# Variants of an antibody Fv against a bacterial plasmid stabilization protein

Target, a bacterial plasmid stabilization protein: MITANFSSIPFIYIVSVLKSSIKYLSLLLLTDYRIFETDRFQKDLILIAKSGESKLYEKLKAYVYPQLKKHPHFGTNIKKLKNYTPPTWRYRIGSWRFFYEIDEQENIIFMIGAHHRSRAYR

Starting Fv, numbered sequentially along each chain: VH: QVQLVQSGAEVKKPGASVKVSCKASGYNFLSATIHWVRQAPGQGLEWMGRIYPKYDNTKYAPRLQDRVTMTRDTSTSTVYMELSSLRSEDTAVYYCARTDFILNDGLDVWGQGTTVTVSS VL: DVVMTQSPLSLPVTLGQPASISCKSSQSLLNRVGNTYLNWFQQRPGQSPRRLIYKVSNRASGVPDRFSGSGSGTDFTLKISRVEAEDVGVYYCMQVRQLPATFGQGTRLEIK

Predicted starting complex, target first:
């Protein structure tokens, strides 16, 4: 909060900052998305583990899933793919791409695939 | 034209199980979810659960989750609802209804209903 | 569980007069992207339920324009501008925002 002076110009700025803070708090009170890993995704994770990248799934759960549960539509390493039906999103970790779809009605994120960069966009 | 056609009426004894089918046609079976809703005589609608056929993802009403199972056969575009350990309170009309995943239009097409009677 | 409460539960109406049905949810139905998944269904005697309204105010295909929905947050209303004989039946609101999906108790509309 900026130090307040109740003249007309500083007061307007204080109100704007308060409105932004209230909106942010309201978004934090919304129910988080739930993650569902499809059978295909689980098979892909097994292949990643066999390739020697077994810690990648720990990163996914510890750092990526908390981010996706709150803000799955955009952020660092998130991209909405063009021309996918249903709408499909991609999260990038190094050379790996993790793909998901979102059910907005039920608040579910379906993790549908994981591919190395050279094969990722099937 | 989108249709959901359900199996015929069933009469069961308490303690038995019933399996109701819901065959989908006229749309991409994998693009939508199928919900099951029942209605006891003279009563309102009770949601039982739903299945997402593309991912075999199910969710059940907590009151029923120990007794209900929903499955699908993608080769016949059919979903099944099985309710076990039947009681007289399970006497109802059982409906299937779909929701398009992309549109999220909420139960836009309903089956004709299947009457299940549980008599002691 | 999200409780959906309808009022009135019984609604006798004179033909040609308006009707209004209230539905209240015990929790907000707003999702993170600003949509509210509140639906209305009509069940005529002896028939399967039929969707009337989805996402608060959108009329389903084939539903006459005398039906309208409104509301936000936790308070929702279904209105029929001029009741016709074919409108006899039970009306339900429903949410699926939070599982288990739940229906209101139903409002029985009858012609006086």
């Amino acid at each position: 909060m900026i130090t307040a002076n109740f003249s007309s110009i500083p007061f307007i700025y204080i109100v704007s900052v308060l409105k932004s803070s209230i909106k942010y708090l309201s978004l934090l009170l919304l129910t988080d998305y739930r993650i569902f890993e499809t059978d295909r995704f689980q098979k892909d994770l097994i292949l990643i583990a066999k390739s020697g990248e077994s810690k990648l799934y720990e990163k996914l759960k510890a750092y990526v899933y908390p981010q996706l549960k709150k803000h799955p539509h955009f952020g660092t390493n998130i991209k909405k793919l063009k021309n996918y039906t249903p709408p499909t999103w991609r999260y990038r970790i190094g050379s790996w791409r993790f793909f998901y779809e979102i059910d907005e009605q039920e608040n579910i994120i379906f993790m549908i695939g994981a591919h190395h960069r050279s094969r990722a966009y099937r | 034209q989108v249709q959901l056609v359900q199996s015929g009426a069933e009469v069961k004894k308490p303690g038995a199980s019933v399996k109701v089918s819901c065959k989908a046609s006229g749309y991409n079976f994998l693009s939508a979810t199928i919900h099951w809703v029942r209605q006891a005589p003279g009563q309102g609608l009770e949601w039982m659960g739903r299945i997402y056929p593309k991912y075999d993802n199910t969710k059940y009403a907590p009151r029923l989750q120990d007794r209900v199972t929903m499955t699908r056969d993608t080769s016949t575009s059919t979903v099944y609802m099985e309710l076990s350990s039947l009681r007289s309170e399970d006497t109802a009309v059982y409906y299937c209804a779909r929701t398009d995943f992309i549109l999220n239009d909420g139960l836009d097409v309903w089956g004709q209903g299947t009457t299940v009677t549980v008599s002691s | 569980d999200v409780v959906m409460t309808q009022s009135p539960l019984s609604l006798p109406v004179t033909l040609g007069q308006p009707a209004s049905i209230s539905c209240k949810s015990s929790q907000s139905l707003l999702n993170r992207v600003g949509n509210t998944y509140l639906n209305w269904f009509q069940q005529r005697p002896g028939q399967s339920p039929r969707r009337l309204i989805y996402k608060v105010s959108n009329r389903a295909s084939g539903v006459p324009d005398r039906f309208s929905g409104s509301g936000s947050g936790t308070d929702f209303t279904l209105k029929i501008s001029r009741v016709e004989a074919e409108d006899v039946g039970v009306y339900y609101c429903m949410q699926v925002r939070q599982l288990p999906a739940t229906f209101g108790q139903g409002t029985r509309l009858e012609i006086k």

All structures and outcomes described here were predicted by computation, and none was tested experimentally.

## CDR-L1 and the other contact loops

The first variant, VL Val33Tyr, ranked far lower than the starting design. In CDR-L1, the valine had rested against Glu104 in a target loop. The tyrosine variant could not be placed reliably on the target, so its contacts were unknown. A large aromatic ring may have been too much for a site that accommodated a small branched side chain.

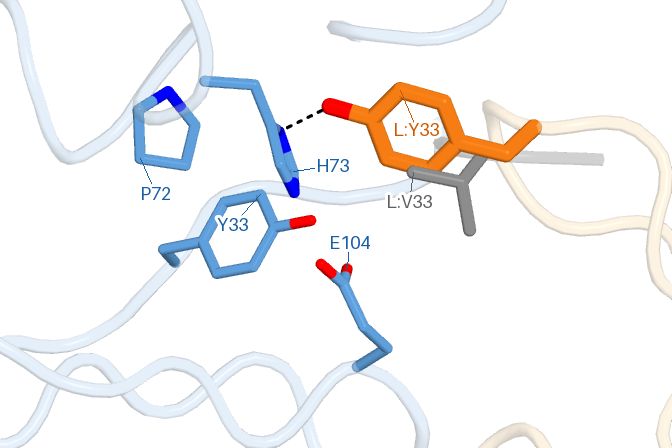
VL Val33Tyr, with the old side chain in gray, the new one in orange, and target Tyr33, Pro72, His73 and Glu104 in blue. In every panel, a dashed line is a polar contact in that particular model; the text counts only contacts that most of the models share.

Together, VH Tyr55Phe and VH Asn104Asp were expected to hurt the starting design. Tyr55 in CDR-H2 had packed against target Thr38, Phe110 and Ile112 and hydrogen-bonded to target Glu101, while Asn104 in CDR-H3 lay against target Gln105. No dependable pose emerged for the variant. Phenylalanine lacks the hydroxyl for that hydrogen bond, and aspartate would bring a negative charge to an acidic stretch of the target, so either swap could have been responsible.

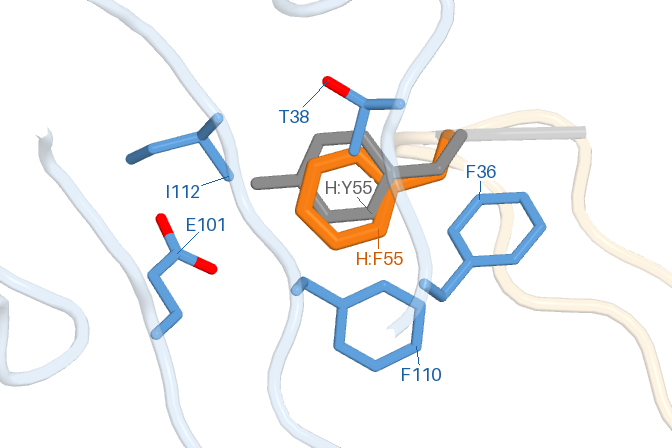
VH Tyr55Phe, shown with target Phe36, Thr38, Glu101, Phe110 and Ile112.

VH Ile102Asn ranked about level with the starting design and was not kept. The CDR-H3 isoleucine had packed against target Pro86, whereas the asparagine only grazed target Thr85, Pro86 and Pro87. Tolerance of a polar residue suggested that this hydrophobic contact contributed little at that stage.

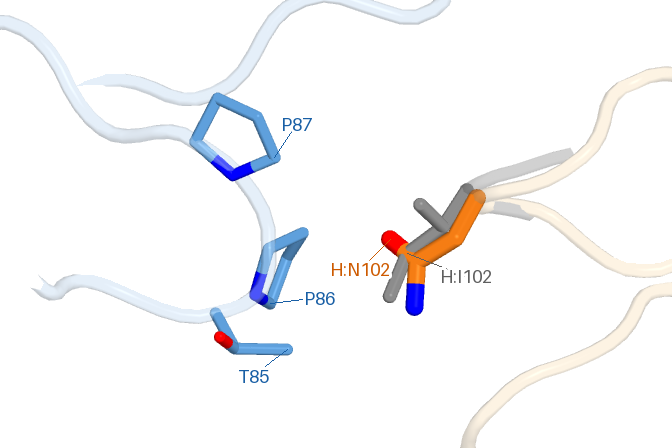
VH Ile102Asn beside target Thr85, Pro86 and Pro87.

A variant combining VL Arg32Ser with VL Leu99Arg ranked lower, leaving the start as the best design so far. Arg32 in CDR-L1 had hydrogen-bonded to the target backbone at Leu27, Leu30 and Thr31, packed against target Leu30, Tyr33 and Lys70, and formed a salt bridge with target Asp32. Leu99 in CDR-L3 had only brushed target Glu106. The variant's pose was too uncertain to interpret. Serine could not span the arginine's contacts, and a long charged side chain might have fitted poorly in CDR-L3, but the two effects were not separated.

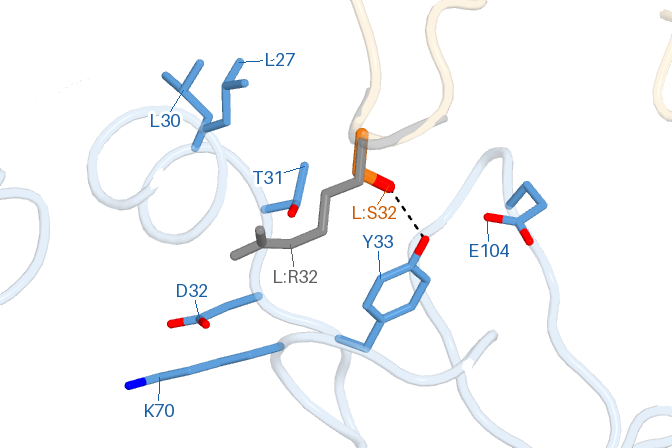
VL Arg32Ser, shown with target Leu27, Leu30, Thr31, Asp32, Tyr33 and Lys70.

## The target's Phe110 patch and Gln105 loop

VH Asn57His ranked higher than the start and became the best design so far. Both residues at this CDR-H2 position packed against Phe36 and Phe110 on the target's strands. The histidine ring plausibly offered these phenylalanines a broader, flatter partner than the small amide had. Elsewhere, VL Arg32 lost its salt bridge with target Asp32 and its hydrogen bonds to the backbone of target Leu27 and Leu30, which suggested that those interactions were dispensable.

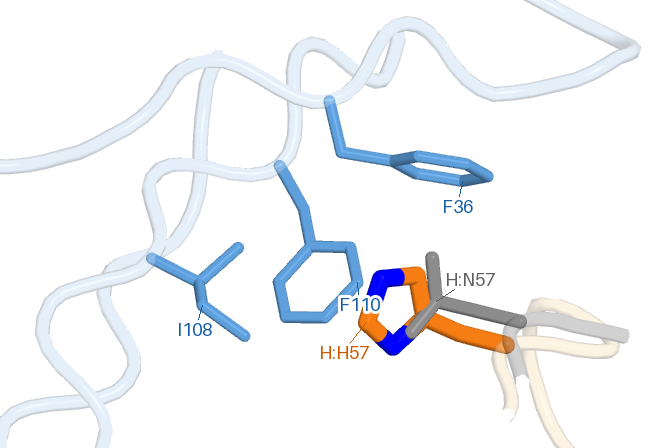
VH Asn57His beside target Phe36, Ile108 and Phe110.

Added to that design, VL Ala101Tyr was expected to help and was carried forward. The CDR-L3 alanine had made no consistent contact with the target. The tyrosine hydrogen-bonded to target Gln105 and Glu106 and packed against Glu106, while VL Leu99 lost its packing on the same glutamate. The gain probably came from a side chain long enough to reach this polar loop, with a hydroxyl suited to its amide and carboxylate groups.

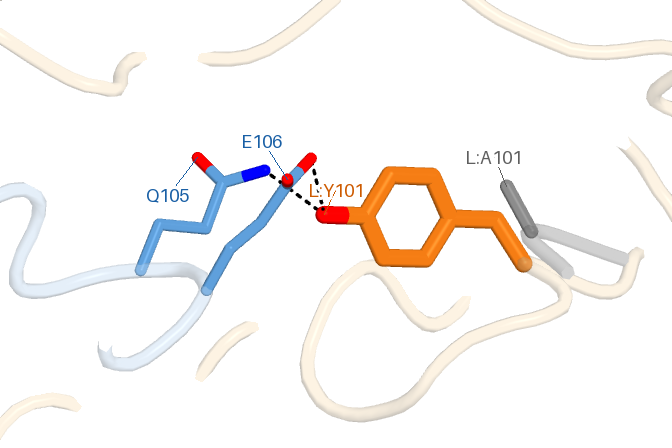
VL Ala101Tyr, shown with target Gln105 and Glu106.

The pair VH Thr99Asn and VL Val96Asp ranked below the best design so far and was set aside. At VH position 99 in CDR-H3, threonine and asparagine alike made only glancing contact with target Gln105. In CDR-L3, the valine's packing against Gln105 gave way to hydrogen bonds from the aspartate's backbone and side chain. These contacts did not explain the decline. One possibility was that the new bonds failed to repay the cost of partly burying a carboxylate near the target's glutamates.

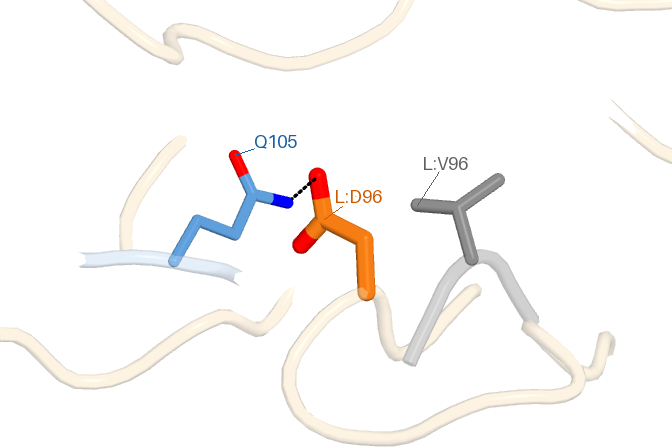
VL Val96Asp beside target Gln105.

VH Arg50Tyr with VL Tyr37Phe was expected to hurt severely, and neither swap was kept. Arg50 in CDR-H2 had formed a salt bridge with target Glu106, and Tyr37 in CDR-L1 had packed against target Gln105. The variant had no well-defined position on the target. Removing a positive charge opposite the acidic loop was a likely cost, although loss of the VL tyrosine's hydroxyl could also have mattered.

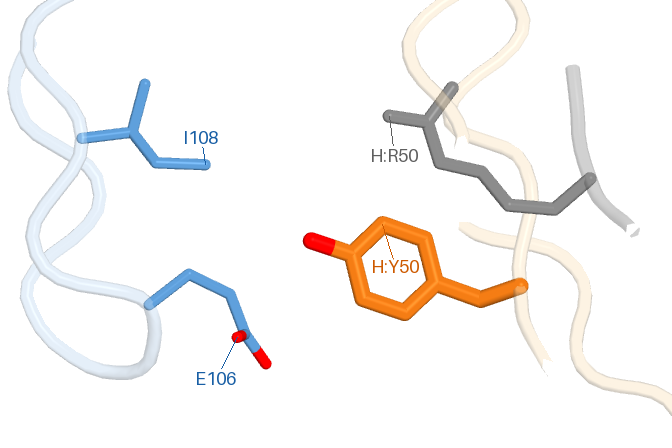
VH Arg50Tyr, shown with target Glu106 and Ile108.

## The target's acidic stretch and proline pair

With VH Thr33Lys and VH Ile102Val, the design ranked higher, and both swaps joined VH His57 and VL Tyr101 in the best design so far. Thr33 in CDR-H1 had lacked a stable target contact, whereas the lysine formed salt bridges with target Asp103 and Glu106. In CDR-H3, the valine retained the isoleucine's packing against target Pro86 and extended it to Pro87. The neighbouring VH Phe101 also gained a contact with the target's Ile102. Charge complementarity was an appealing explanation, but neither swap was tried alone, and better packing could have contributed.

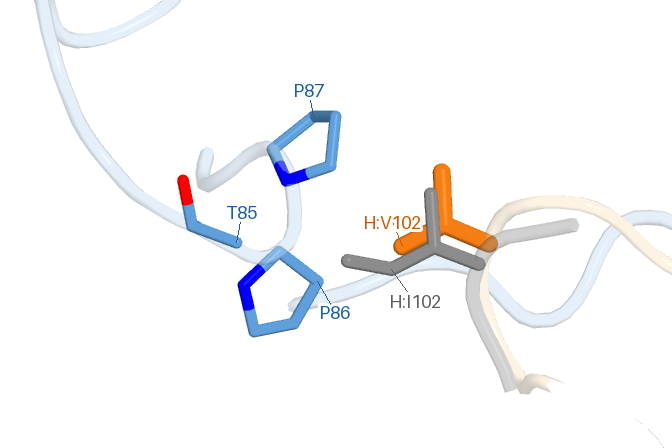
VH Ile102Val beside target Thr85, Pro86 and Pro87.

VL Leu99Gly left the ranking essentially unchanged, and the leucine stayed. Its marginal contact with target Glu106 disappeared with glycine. Meanwhile, VH Lys59 gained a salt bridge with that glutamate, and VL Arg32 stopped packing against target Leu30. The leucine side chain appeared to matter little, though these shifts might also have offset one another.

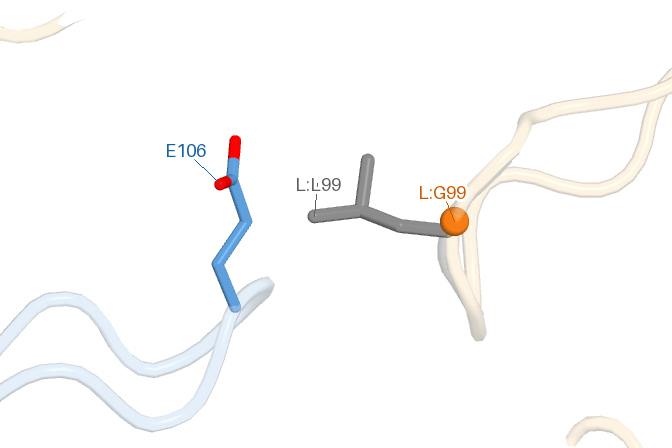
VL Leu99Gly, shown with target Glu106.

The single swap VL Tyr37Val ranked far below the best design so far. Whereas the tyrosine had packed against target Gln105, the shorter valine made no lasting contact. VL Asn31 also lost its hydrogen bond to the backbone of target Glu104, and packing was lost between VH Tyr55 and target Glu101 and between VH Phe101 and target Phe110. Losses across both chains suggested that the tyrosine helped to seat the target against the whole combining site.

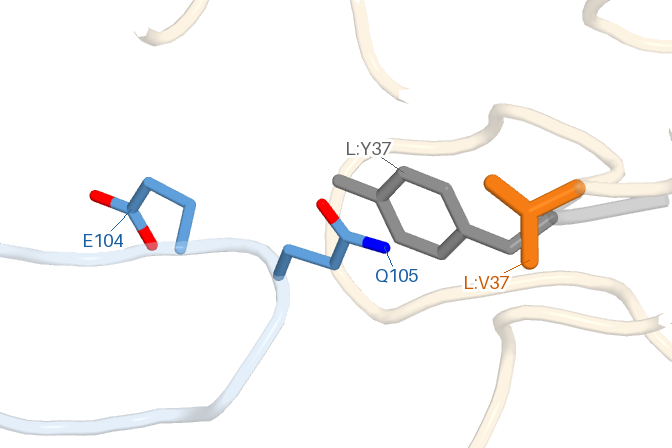
VL Tyr37Val beside target Glu104 and Gln105.

VH Phe101Lys was expected to hurt and was not adopted. The CDR-H3 phenylalanine had packed against target Pro86, Ile102, Asp103 and Phe110, but the lysine found no steady partner despite the acidic residues nearby. VH Val102 lost its packing against target Pro86, as did VL Tyr101 against target Glu106, although VL Val33 gained contact with target Glu104. This site appeared to need a broad nonpolar surface that a flexible, charged side chain could not supply.

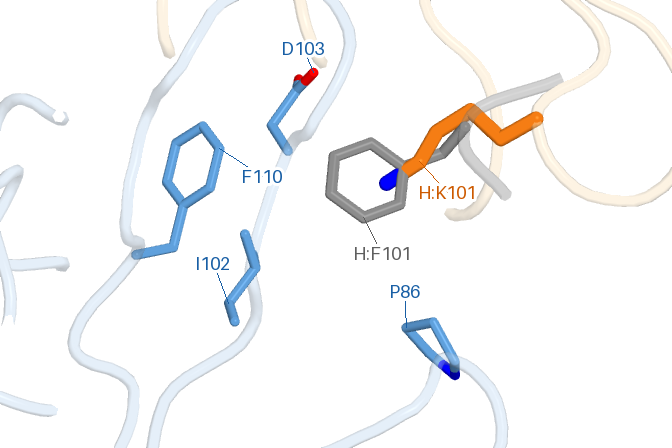
VH Phe101Lys, shown with target Pro86, Ile102, Asp103 and Phe110.

## The CDR-L1 edge and the VH contact surface

On its own, VL Arg32Ser ranked about the same as the best design so far, which kept its arginine. By then the arginine packed against target Leu30 and Tyr33 and hydrogen-bonded to the backbone of target Thr31 and Lys70. The serine merely rested against Thr31, so the wider network apparently added little. This cast suspicion on VL Leu99Arg in the earlier pair, but did not settle the matter, because that pair was tried when Arg32 still held its salt bridge.

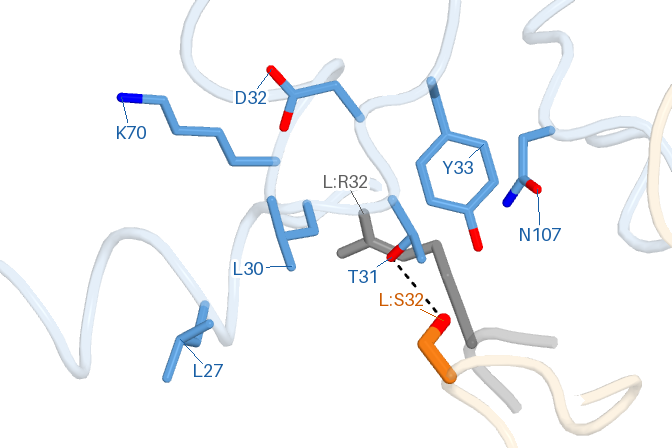
VL Arg32Ser, shown with target Leu27, Leu30, Thr31, Asp32, Tyr33, Lys70 and Asn107.

Combining VH Arg50Lys and VH Phe101Leu gave a variant that ranked far lower. The lysine preserved the salt bridge with target Glu106 and packed against it, while the leucine held none of the phenylalanine's contacts with target Pro86, Ile102, Asp103 and Phe110. Loss of the ring was consistent with the result of VH Phe101Lys. The drop was larger here, however, and a cost from replacing arginine's broad guanidinium group could not be excluded.

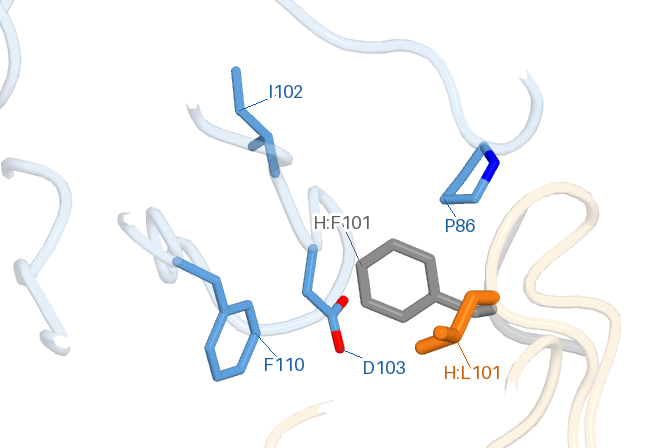
VH Phe101Leu beside target Pro86, Ile102, Asp103 and Phe110.

VH Tyr52Leu was expected neither to help nor to hurt, and the tyrosine was retained. Both side chains at this CDR-H2 position packed against target Phe110, although with leucine, VH Phe101 lost its contact with target Ile102. Nonpolar bulk seemed sufficient here, with no evident need for a ring or a hydroxyl.

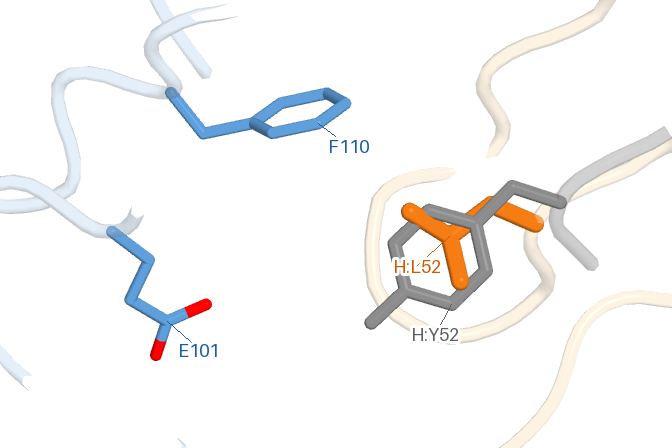
VH Tyr52Leu, shown with target Glu101 and Phe110.

A variant carrying VH Tyr55Arg and VH Val102Ala ranked lower than the best design so far. The arginine replaced the tyrosine's hydrogen bond and packing at target Glu101 with a salt bridge, and it still lay against target Phe110 and Ile112, but no longer against Thr38. The alanine only grazed target Pro87, where the valine had packed against both prolines. Reduced packing at either site may have outweighed the new charge pair. The earlier tolerance of VH Ile102Asn pointed tentatively toward position 55.

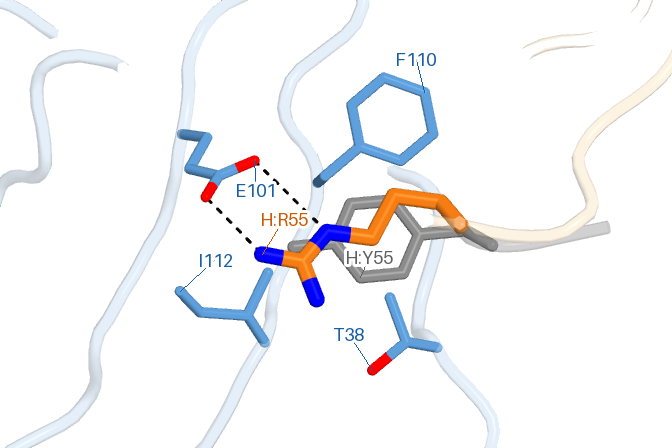
VH Tyr55Arg beside target Thr38, Glu101, Phe110 and Ile112.

## The interface as a whole

The best design overall carried VH Thr33Lys, VH Asn57His, VH Ile102Val and VL Ala101Tyr. It ranked far higher than the start, and its interface was predicted with confidence.

Final Fv: VH: QVQLVQSGAEVKKPGASVKVSCKASGYNFLSAKIHWVRQAPGQGLEWMGRIYPKYDHTKYAPRLQDRVTMTRDTSTSTVYMELSSLRSEDTAVYYCARTDFVLNDGLDVWGQGTTVTVSS VL: DVVMTQSPLSLPVTLGQPASISCKSSQSLLNRVGNTYLNWFQQRPGQSPRRLIYKVSNRASGVPDRFSGSGSGTDFTLKISRVEAEDVGVYYCMQVRQLPYTFGQGTRLEIK

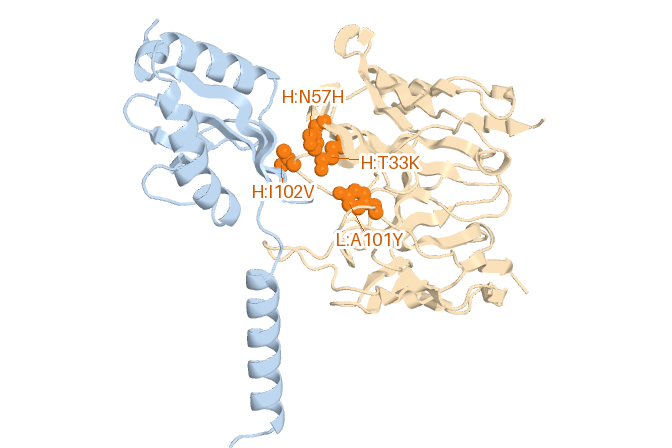
The final complex, with the target in pale blue, the Fv in pale orange, and side chains that differ from the start as orange spheres.

The predictions favored a binder that met the target's acidic residues with positive charge and hydrogen-bond donors. VH Lys33 paired with target Asp103 and Glu106, VH Arg50 with Glu106, and VH Lys54 with Glu101. Tyrosines at VL 37 and VL 101 reached the target's Gln105 loop, supported by VL Asn31, VL Val96 and VH Asn104. Over the nonpolar surface around target Phe36, Pro86, Phe110 and Ile112, the predictions favored rings: phenylalanine at VH 101, histidine at VH 57 and tyrosine at VH 55. Leucine served as well as tyrosine at VH 52, and VH 102, VL 32 and VL 99 each tolerated a markedly different side chain.

The clearest changes to avoid were shrinking VL Tyr37 to valine, enlarging VL Val33 to tyrosine and giving up the ring of VH Phe101. Paired swaps also argued, less directly, against replacing VH Arg50 or VH Tyr55 and against placing aspartate beside target Gln105.